# Antibody Fv variants against a Poaceae thioredoxin domain-containing protein

The target was a thioredoxin domain-containing protein from Poaceae.

Target sequence (residues cited without a prefix): MSLTTNVDVFKPPRRGYYWSYYIITSSQELESALAQTYPVVLMFWASWNEPCRVMMRPFRAMAVAKRWAAIFCQVDVDKFKDIVERYRVEALPTFLLLKQGVEKGRVVGAKVADLRTIIMANI

Starting Fv (heavy chain H: and light chain L:, each numbered sequentially): VH: QVQLVQSGAEVKKPGASVKVSCKASGYTFTDYTINWMRQAPGQGLEWMGWIDPDDGETTYADKFQGRVTFTLDTSISTAYMELSRLRSDDTAVYYCARPEDKNPPDGQGLEIWGQGTLVTVSS VL: DVVMTQSPLSLPVTLGQPASISCRSSQSLDDDIRVSDLHWYLQKPGQSPQLLIYLELLRASGVPDRFSGSGSGTDFTLKISRVEAEDVGVYYCMQSRQTPSTFGQGTKLEIK

Modelled complex:
């Protein structure tokens, strides 16, 4: 399955089809992800931050678990400073769950159980 | 409370068939696959296949292809496993289980298990 | 079929001590984003199996944080940081990357 394509998809996948997991590289990609009708889970991260590195595998595992129901994105805080300010991201990692652009949940810190809880409650 | 309740123990002669039921409660039956496993006395677990209550699609492990049939009665939230042409080495506890998440059926752990049904095949 | 090989097969442990169980697959279990379709179960005496860890590293609901999973590719480990009496039973790894899903042969954990 490809990690690179989700823009024009959007009937929930049937068995054997997968959503993509995105490493956001431009503001346009982020806005495209946020425009989707499916829930979007954002991980605000930085490569120099050890708690972010610890959370990467759990975050990806949750993306696999929800690959037919939601879009998961990594957002580099050093590249998207205006987005960091817009969502008031003040610590790393920070996770946001959004539905149609509206924040439905937030987890600050490397808290796997808390992240799972907001995902299971909203997706 | 989410649970799977299986039919009672069965004693069969070689060459017969057995049909084990698995009744689901506490969740939307059509949202999750039902997987079937067995465990011979003193042995490990063996996966037999799954059925998707949403569309009736089945997958069988090759070892059981042609001898096992999974069926459903969605009006009573019940899955069935029928194993034909029984042999003494089919003696086992048979389990049904559903995955931890309603998507996708592949790549997931099995969170809710039935209590098991002992099937004894002897002459 | 993907063969799952556990070690050790028998694991006597002193109460309160750590324990580690290894599971090796004959083929890689990694998906496209480097997450492994590897799950761990505990079957306590006389009970159905219960899910402990799924997708290599996510704890199932209600599972204490003294249980953790790690690994990648073909080599996986379940760790218990401090063994308690309720941890007695047989531990199984299971892969769900390829049909048929397959289990390891089991590791029996006992208190010495």
């Amino acid at each position: 399955m490809s990690l690179t394509t989700n823009v024009d998809v959007f009937k929930p996948p049937r068995r054997g089809y997968y959503w993509s997991y995105y490493i956001i590289t431009s503001s346009q990609e982020l806005e495209s992800a946020l425009a989707q009708t499916y829930p979007v889970v954002l991980m605000f991260w930085a490569s120099w931050n050890e708690p972010c590195r610890v959370m990467m595998r759990p975050f990806r595992a949750m993306a696999v678990a929800k690959r037919w129901a939601a879009i998961f994105c990594q957002v580099d805080v050093d590249k998207f400073k205006d987005i960091v300010e817009r969502y008031r991201v003040e610590a790393l990692p920070t996770f946001l769950l959004l539905k149609q652009g509206v924040e439905k949940g937030r987890v600050v810190g490397a808290k796997v159980a808390d992240l799972r809880t907001i995902i299971m409650a909203n997706i | 409370q989410v649970q799977l309740v299986q039919s009672g123990a069965e004693v069969k002669k070689p060459g017969a068939s057995v049909k084990v039921s698995c009744k689901a409660s506490g969740y939307t039956f059509t949202d999750y696959t039902i997987n079937w496993m067995r465990q011979a006395p003193g042995q490990g677990l063996e996966w037999m296949g799954w059925i998707d209550p949403d569309d009736g699609e089945t997958t069988y492990a090759d070892k059981f292809q042609g001898r096992v049939t999974f069926t459903l009665d969605t009006s009573i939230s019940t899955a069935y496993m029928e194993l034909s042409r029984l042999r003494s080495d089919d003696t086992a506890v048979y389990y049904c289980a559903r995955p931890e998440d309603k998507n996708p059926p592949d790549g997931q752990g099995l969170e809710i298990w039935g209590q098991g049904t002992l099937v004894t095949v002897s002459s | 079929d993907v063969v799952m090989t556990q070690s050790p097969l028998s694991l006597p442990v002193t109460l309160g001590q750590p324990a580690s169980i290894s599971c090796r697959s004959s083929q890689s279990l990694d998906d496209d984003i480097r997450v492994s379709d590897l799950h761990w179960y505990l079957q306590k005496p006389g009970q159905s199996p219960q899910l402990l860890i799924y997708l290599e590293l996510l704890r199932a609901s209600g599972v204490p944080d003294r249980f953790s999973g790690s690994g990648s590719g073909t080599d996986f480990t379940l760790k218990i940081s401090r063994v308690e009496a309720e941890d007695v039973g047989v531990y199984y790894c299971m892969q769900s990357r390829q049909t048929p899903s397959t289990f390891g042969q089991g590791t029996k954990l006992e208190i010495k």

All structures, and all gains, losses and neutral effects, were computational estimates rather than measurements.

1. H:D52Y+H:E57Y replaced two CDR-H2 residues: H:Asp52, which formed a salt bridge with Arg15, and H:Glu57, which grazed it. Predicted affinity was lower than for the starting design, which remained the current lead. The complex could not be modelled reliably. Removing negative charge beside an arginine was a plausible cause, although neither change was tested alone.

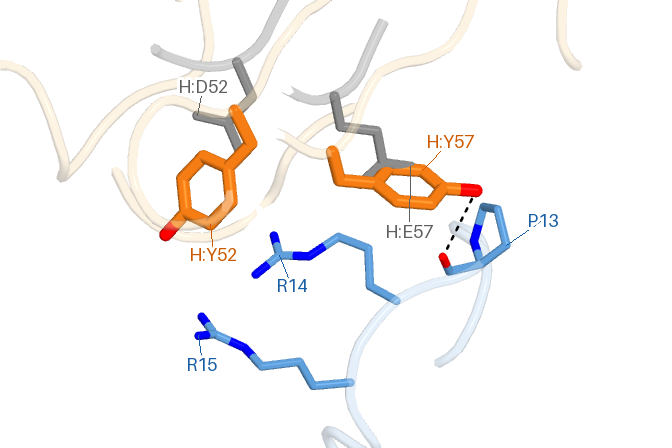
H:D52Y+H:E57Y near Pro13, Arg14 and Arg15, with old side chains in gray, new ones in orange and target residues in blue. The close-ups each come from a single predicted structure, whose polar contacts are dashed; the description keeps to bonds found in a majority of the models.

2. H:D101S changed a CDR-H3 aspartate that lay against Lys66 and formed a salt bridge with it. The change lowered predicted binding. The Fv's placement became uncertain, but the smaller, uncharged serine probably complemented the lysine less well.

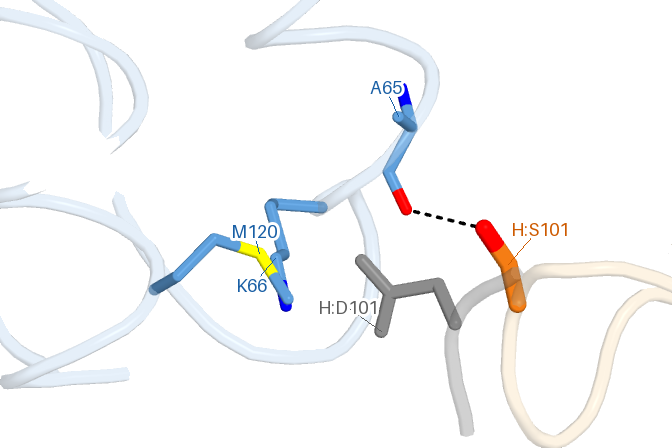
H:D101S with Ala65, Lys66 and Met120.

3. L:L57Y altered a CDR-L2 leucine that rested on the helical residues Arg57, Pro58 and Ala61. The variant was expected to bind less readily than the current lead. No dependable binding geometry emerged, and the aromatic ring may have been too bulky for this surface.

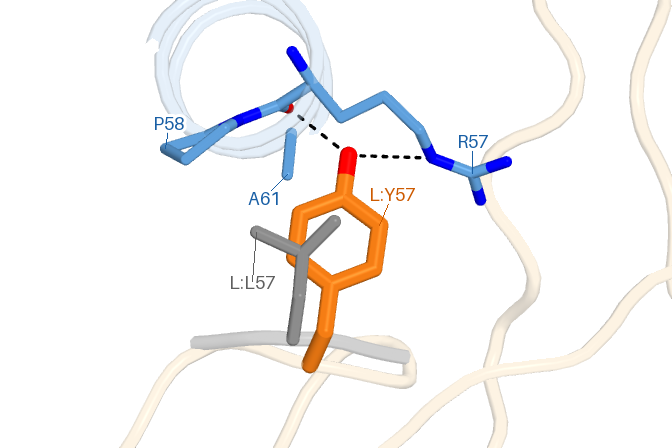
L:L57Y with Arg57, Pro58 and Ala61.

4. L:V35P+L:L57F changed the same leucine and a CDR-L1 valine that contacted Arg60, Ala61 and Val64. The result was a weaker predicted binder, and its contacts could not be assigned with confidence. A poorly fitting ring would agree with variant 3, but proline could also have distorted CDR-L1.

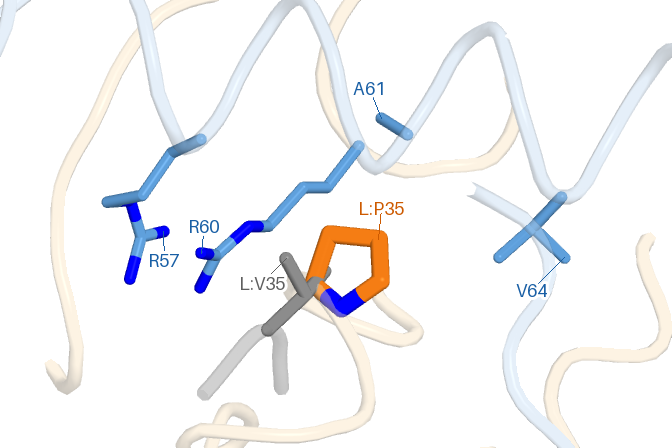
L:V35P with Arg57, Arg60, Ala61 and Val64.

5. L:D37Y replaced a CDR-L1 aspartate that only brushed Val64. Predicted affinity was far higher, and the variant became the current lead. L:Tyr37 packed against Val64, while L:Ile33 gave up its own packing there and gained a backbone hydrogen bond to Arg60. An aromatic ring probably covered the nonpolar valine better than a carboxylate, which is costly to shield from water.

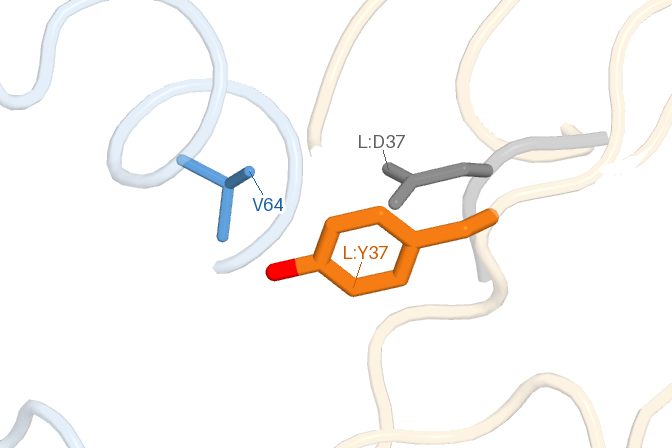
L:D37Y with Val64.

6. H:N103G removed a CDR-H3 side chain that leaned on Trp68. The change raised predicted binding and was carried forward. H:Gly103 made only marginal contact with Trp68, so the contacts did not explain the gain. Glycine may have allowed a less strained loop conformation.

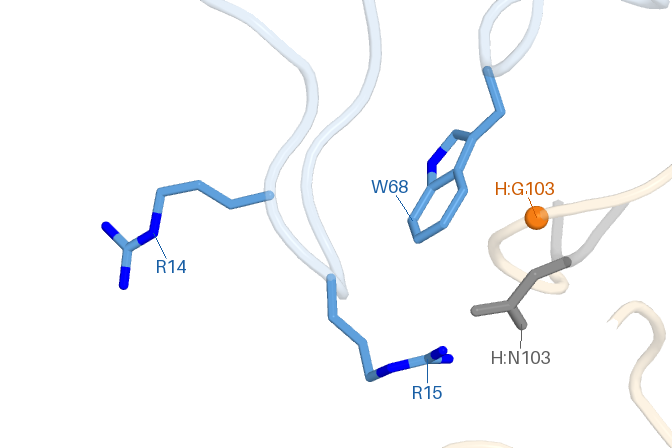
H:N103G with Arg14, Arg15 and Trp68.

7. H:T33Y+L:R34G changed a CDR-H1 threonine without persistent target contact and a CDR-L1 arginine that grazed Arg57. The variant was expected to bind more readily and became the current lead. H:Tyr33 lightly touched Arg15, and L:Gly34 still grazed Arg57. Elsewhere, L:Tyr37 gained a hydrogen bond to Arg67, and H:Asp101 lost its salt bridge with Lys66. Removing positive charge near Arg57 and Arg60 may have eased repulsion, but the effects of the two changes could not be separated.

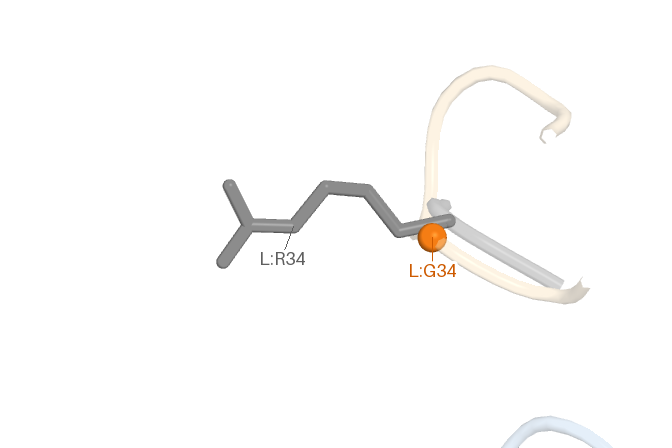
L:R34G, with no target residue near enough to be shown.

8. H:D54E+L:L58V altered a CDR-H2 aspartate that lay against Arg15 in a salt bridge, and a CDR-L2 leucine that contacted Ala61, Met62 and Arg116. The variant was a weaker predicted binder than the current lead. H:Glu54 merely brushed Tyr17, L:Val58 made glancing contact with Ala61, Arg116 and Met120, and L:Tyr54 lost its hydrogen bond to Arg116. Both changes preserved chemical character, suggesting that side-chain length mattered at one or both sites.

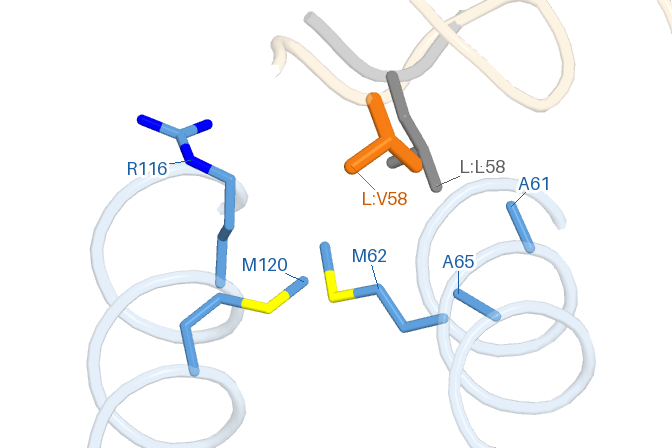
L:L58V with Ala61, Met62, Ala65, Arg116 and Met120.

9. L:G34E added a side chain at the CDR-L1 glycine that skirted Arg57. Predicted affinity was similar, and the current lead was retained. L:Glu34 formed a salt bridge with Arg60, whose benefit may have been offset by the cost of desolvating and ordering the glutamate.

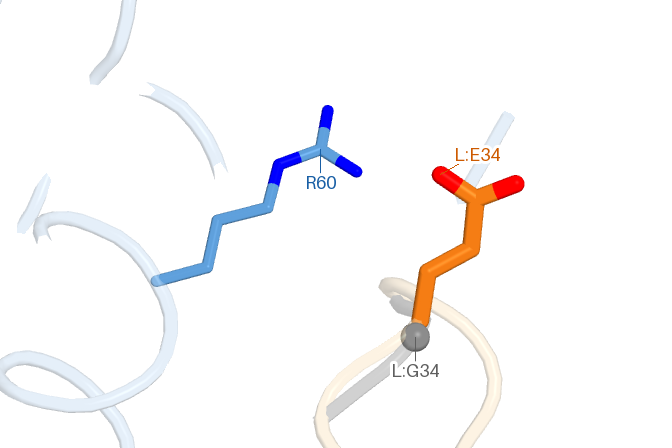
L:G34E with Arg60.

10. H:G107E+L:Y37E replaced a CDR-H3 glycine in slight contact with Val64 and Arg67, and the tyrosine that covered Val64 and hydrogen-bonded to Arg67. The pair sharply lowered predicted binding. H:Glu107 lay against Val64 and formed a salt bridge with Arg67, but L:Glu37 held no lasting contact. H:Asp106 lost its salt bridge and backbone hydrogen bond to Arg67, and H:Asp54 lost its bridge to Arg15, although H:Asp101 regained its bridge to Lys66. Loss of the ring probably contributed, given variant 5, and H:Glu107 may have competed with H:Asp106.

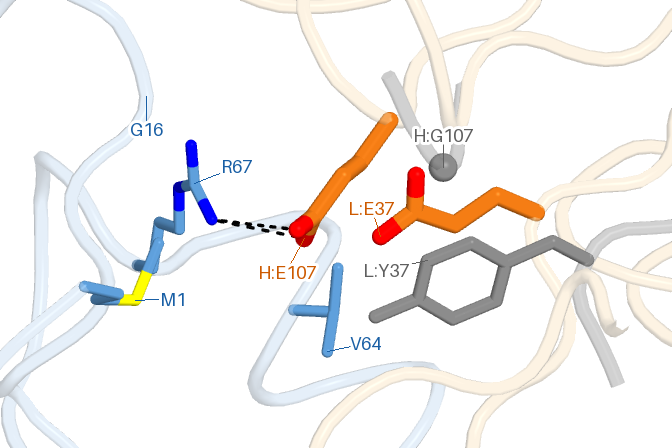
H:G107E+L:Y37E with Met1, Gly16, Val64 and Arg67.

11. H:K102I changed a CDR-H3 lysine that lay along Trp68. The variant was expected to bind as before and was not carried forward. H:Ile102 kept the contact, suggesting that it depended on an aliphatic surface more than on charge.

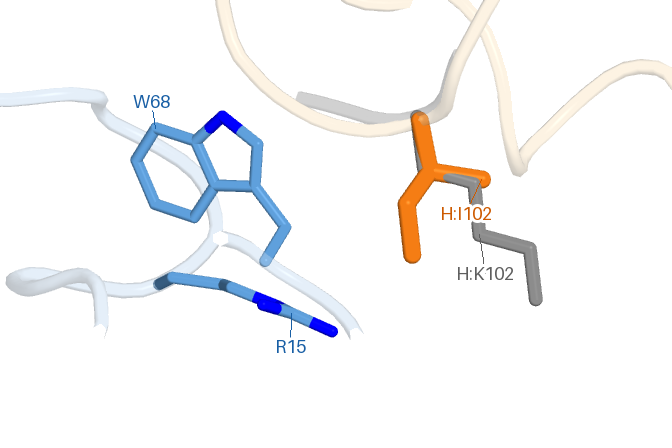
H:K102I with Arg15 and Trp68.

12. H:P104N replaced a CDR-H3 proline that just reached Gly16. This gave a weaker predicted binder than the current lead. H:Asn104 settled against Trp68 and the Fv shifted on the target. H:Asp54 lost both its packing and its salt bridge with Arg15, while H:Asp101 paired with Lys66 again. Proline's rigidity may have helped position the heavy chain.

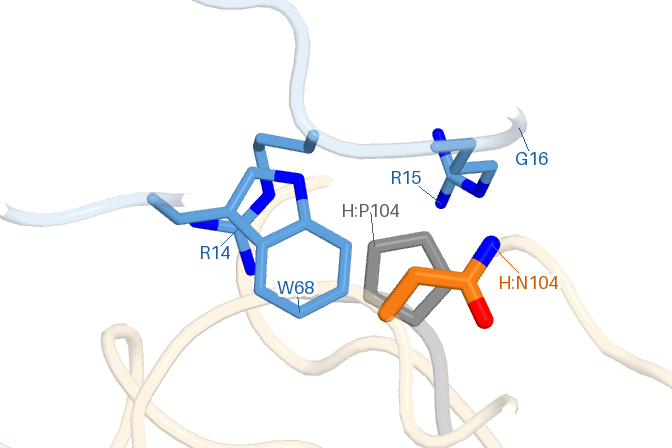
H:P104N with Arg14, Arg15, Gly16 and Trp68.

13. L:G34Q+L:V35M changed the CDR-L1 glycine bordering Arg57 and the valine seated on Arg60, Ala61 and Val64. Predicted affinity was far lower than for the current lead. L:Gln34 made a backbone hydrogen bond to Arg57 and a hydrogen bond to Arg60, and L:Met35 added Arg57 to the valine's contacts. However, L:Tyr37 lost its hydrogen bond to Arg67, and framework L:Gly71 lost its backbone hydrogen bond to Arg57. Because the similarly sized L:Glu34 had been tolerated, crowding by methionine seemed the likelier cause, though it was not tested alone.

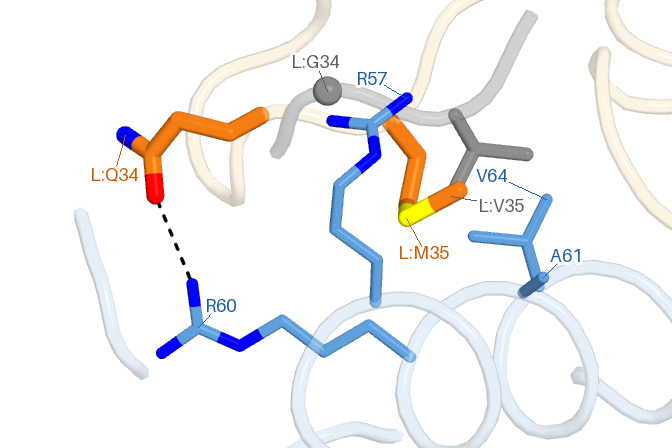
L:G34Q+L:V35M with Arg57, Arg60, Ala61 and Val64.

14. L:L57I substituted an isomer for the leucine contacting Arg57, Pro58 and Ala61. The change kept predicted binding steady and was not adopted. L:Ile57 packed against Pro58 alone, and the salt bridge between H:Asp101 and Lys66 returned. Together with variants 3 and 4, this suggested that the site accepted medium-sized aliphatic side chains more easily than rings.

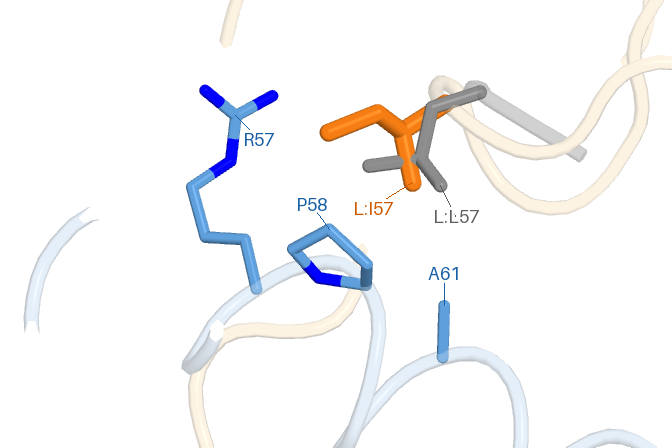
L:L57I with Arg57, Pro58 and Ala61.

15. L:E56D shortened a CDR-L2 glutamate that formed a salt bridge with Arg57. The variant was expected to bind about as readily as the current lead, which was kept. L:Asp56 preserved the bridge, although L:Leu57 lost its packing against Ala61. Charge appeared to matter more than length here.

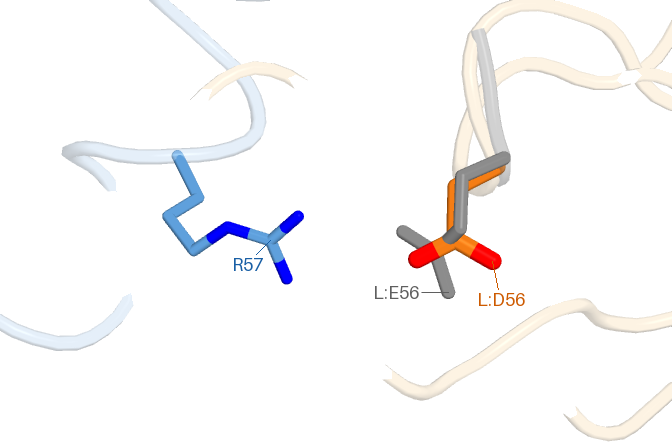
L:E56D with Arg57.

The best design overall was variant 7, which carried H:T33Y+H:N103G+L:R34G+L:D37Y. Its predicted binding was far stronger than that of the starting Fv, and its interface was modelled with confidence.

Final sequence: VH: QVQLVQSGAEVKKPGASVKVSCKASGYTFTDYYINWMRQAPGQGLEWMGWIDPDDGETTYADKFQGRVTFTLDTSISTAYMELSRLRSDDTAVYYCARPEDKGPPDGQGLEIWGQGTLVTVSS VL: DVVMTQSPLSLPVTLGQPASISCRSSQSLDDDIGVSYLHWYLQKPGQSPQLLIYLELLRASGVPDRFSGSGSGTDFTLKISRVEAEDVGVYYCMQSRQTPSTFGQGTKLEIK

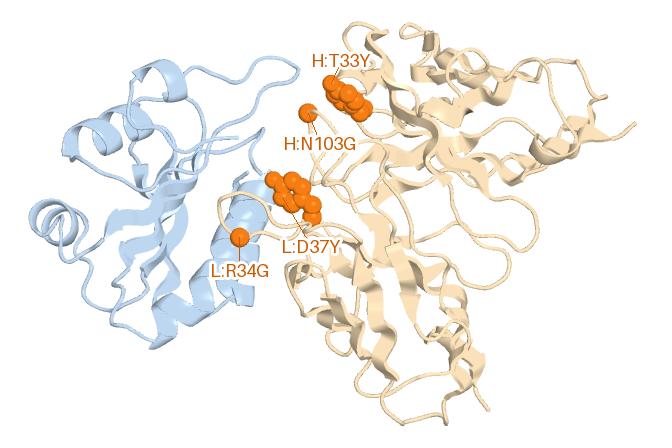
The final complex, with the target in pale blue, the Fv in pale orange and side chains that differ from the start as orange spheres.

Overall, the predictions favored nonpolar coverage of the target's helical surface from Pro58 to Ala65, with acidic partners for the surrounding basic residues. That surface was best served by an aromatic L:Tyr37 over Val64, a compact L:Val35, and aliphatic side chains at L:Leu55, L:Leu57 and L:Leu58, with L:Ile57 an acceptable alternative. The salt bridges came from H:Asp52 and H:Asp54 at Arg15, H:Asp106 at Arg67, and either L:Glu56 or L:Asp56 at Arg57. In CDR-H3, the models favored H:Asp101 beside Lys66 even without a salt bridge, H:Lys102 or H:Ile102 against Trp68, and flexible H:Gly103 next to rigid H:Pro104. H:Tyr33 and L:Gly34 were supported only as a pair.

The predictions argued against an acid in place of L:Tyr37 or a ring in place of L:Leu57. With less certainty, because the changes were paired, they also disfavored replacing L:Val35 with proline or methionine, shortening L:Leu58, or altering the aspartates at Arg15. Added contacts did not in themselves improve predicted binding, and variants that gained them while losing established bonds to Arg15 or Arg67 fared worse.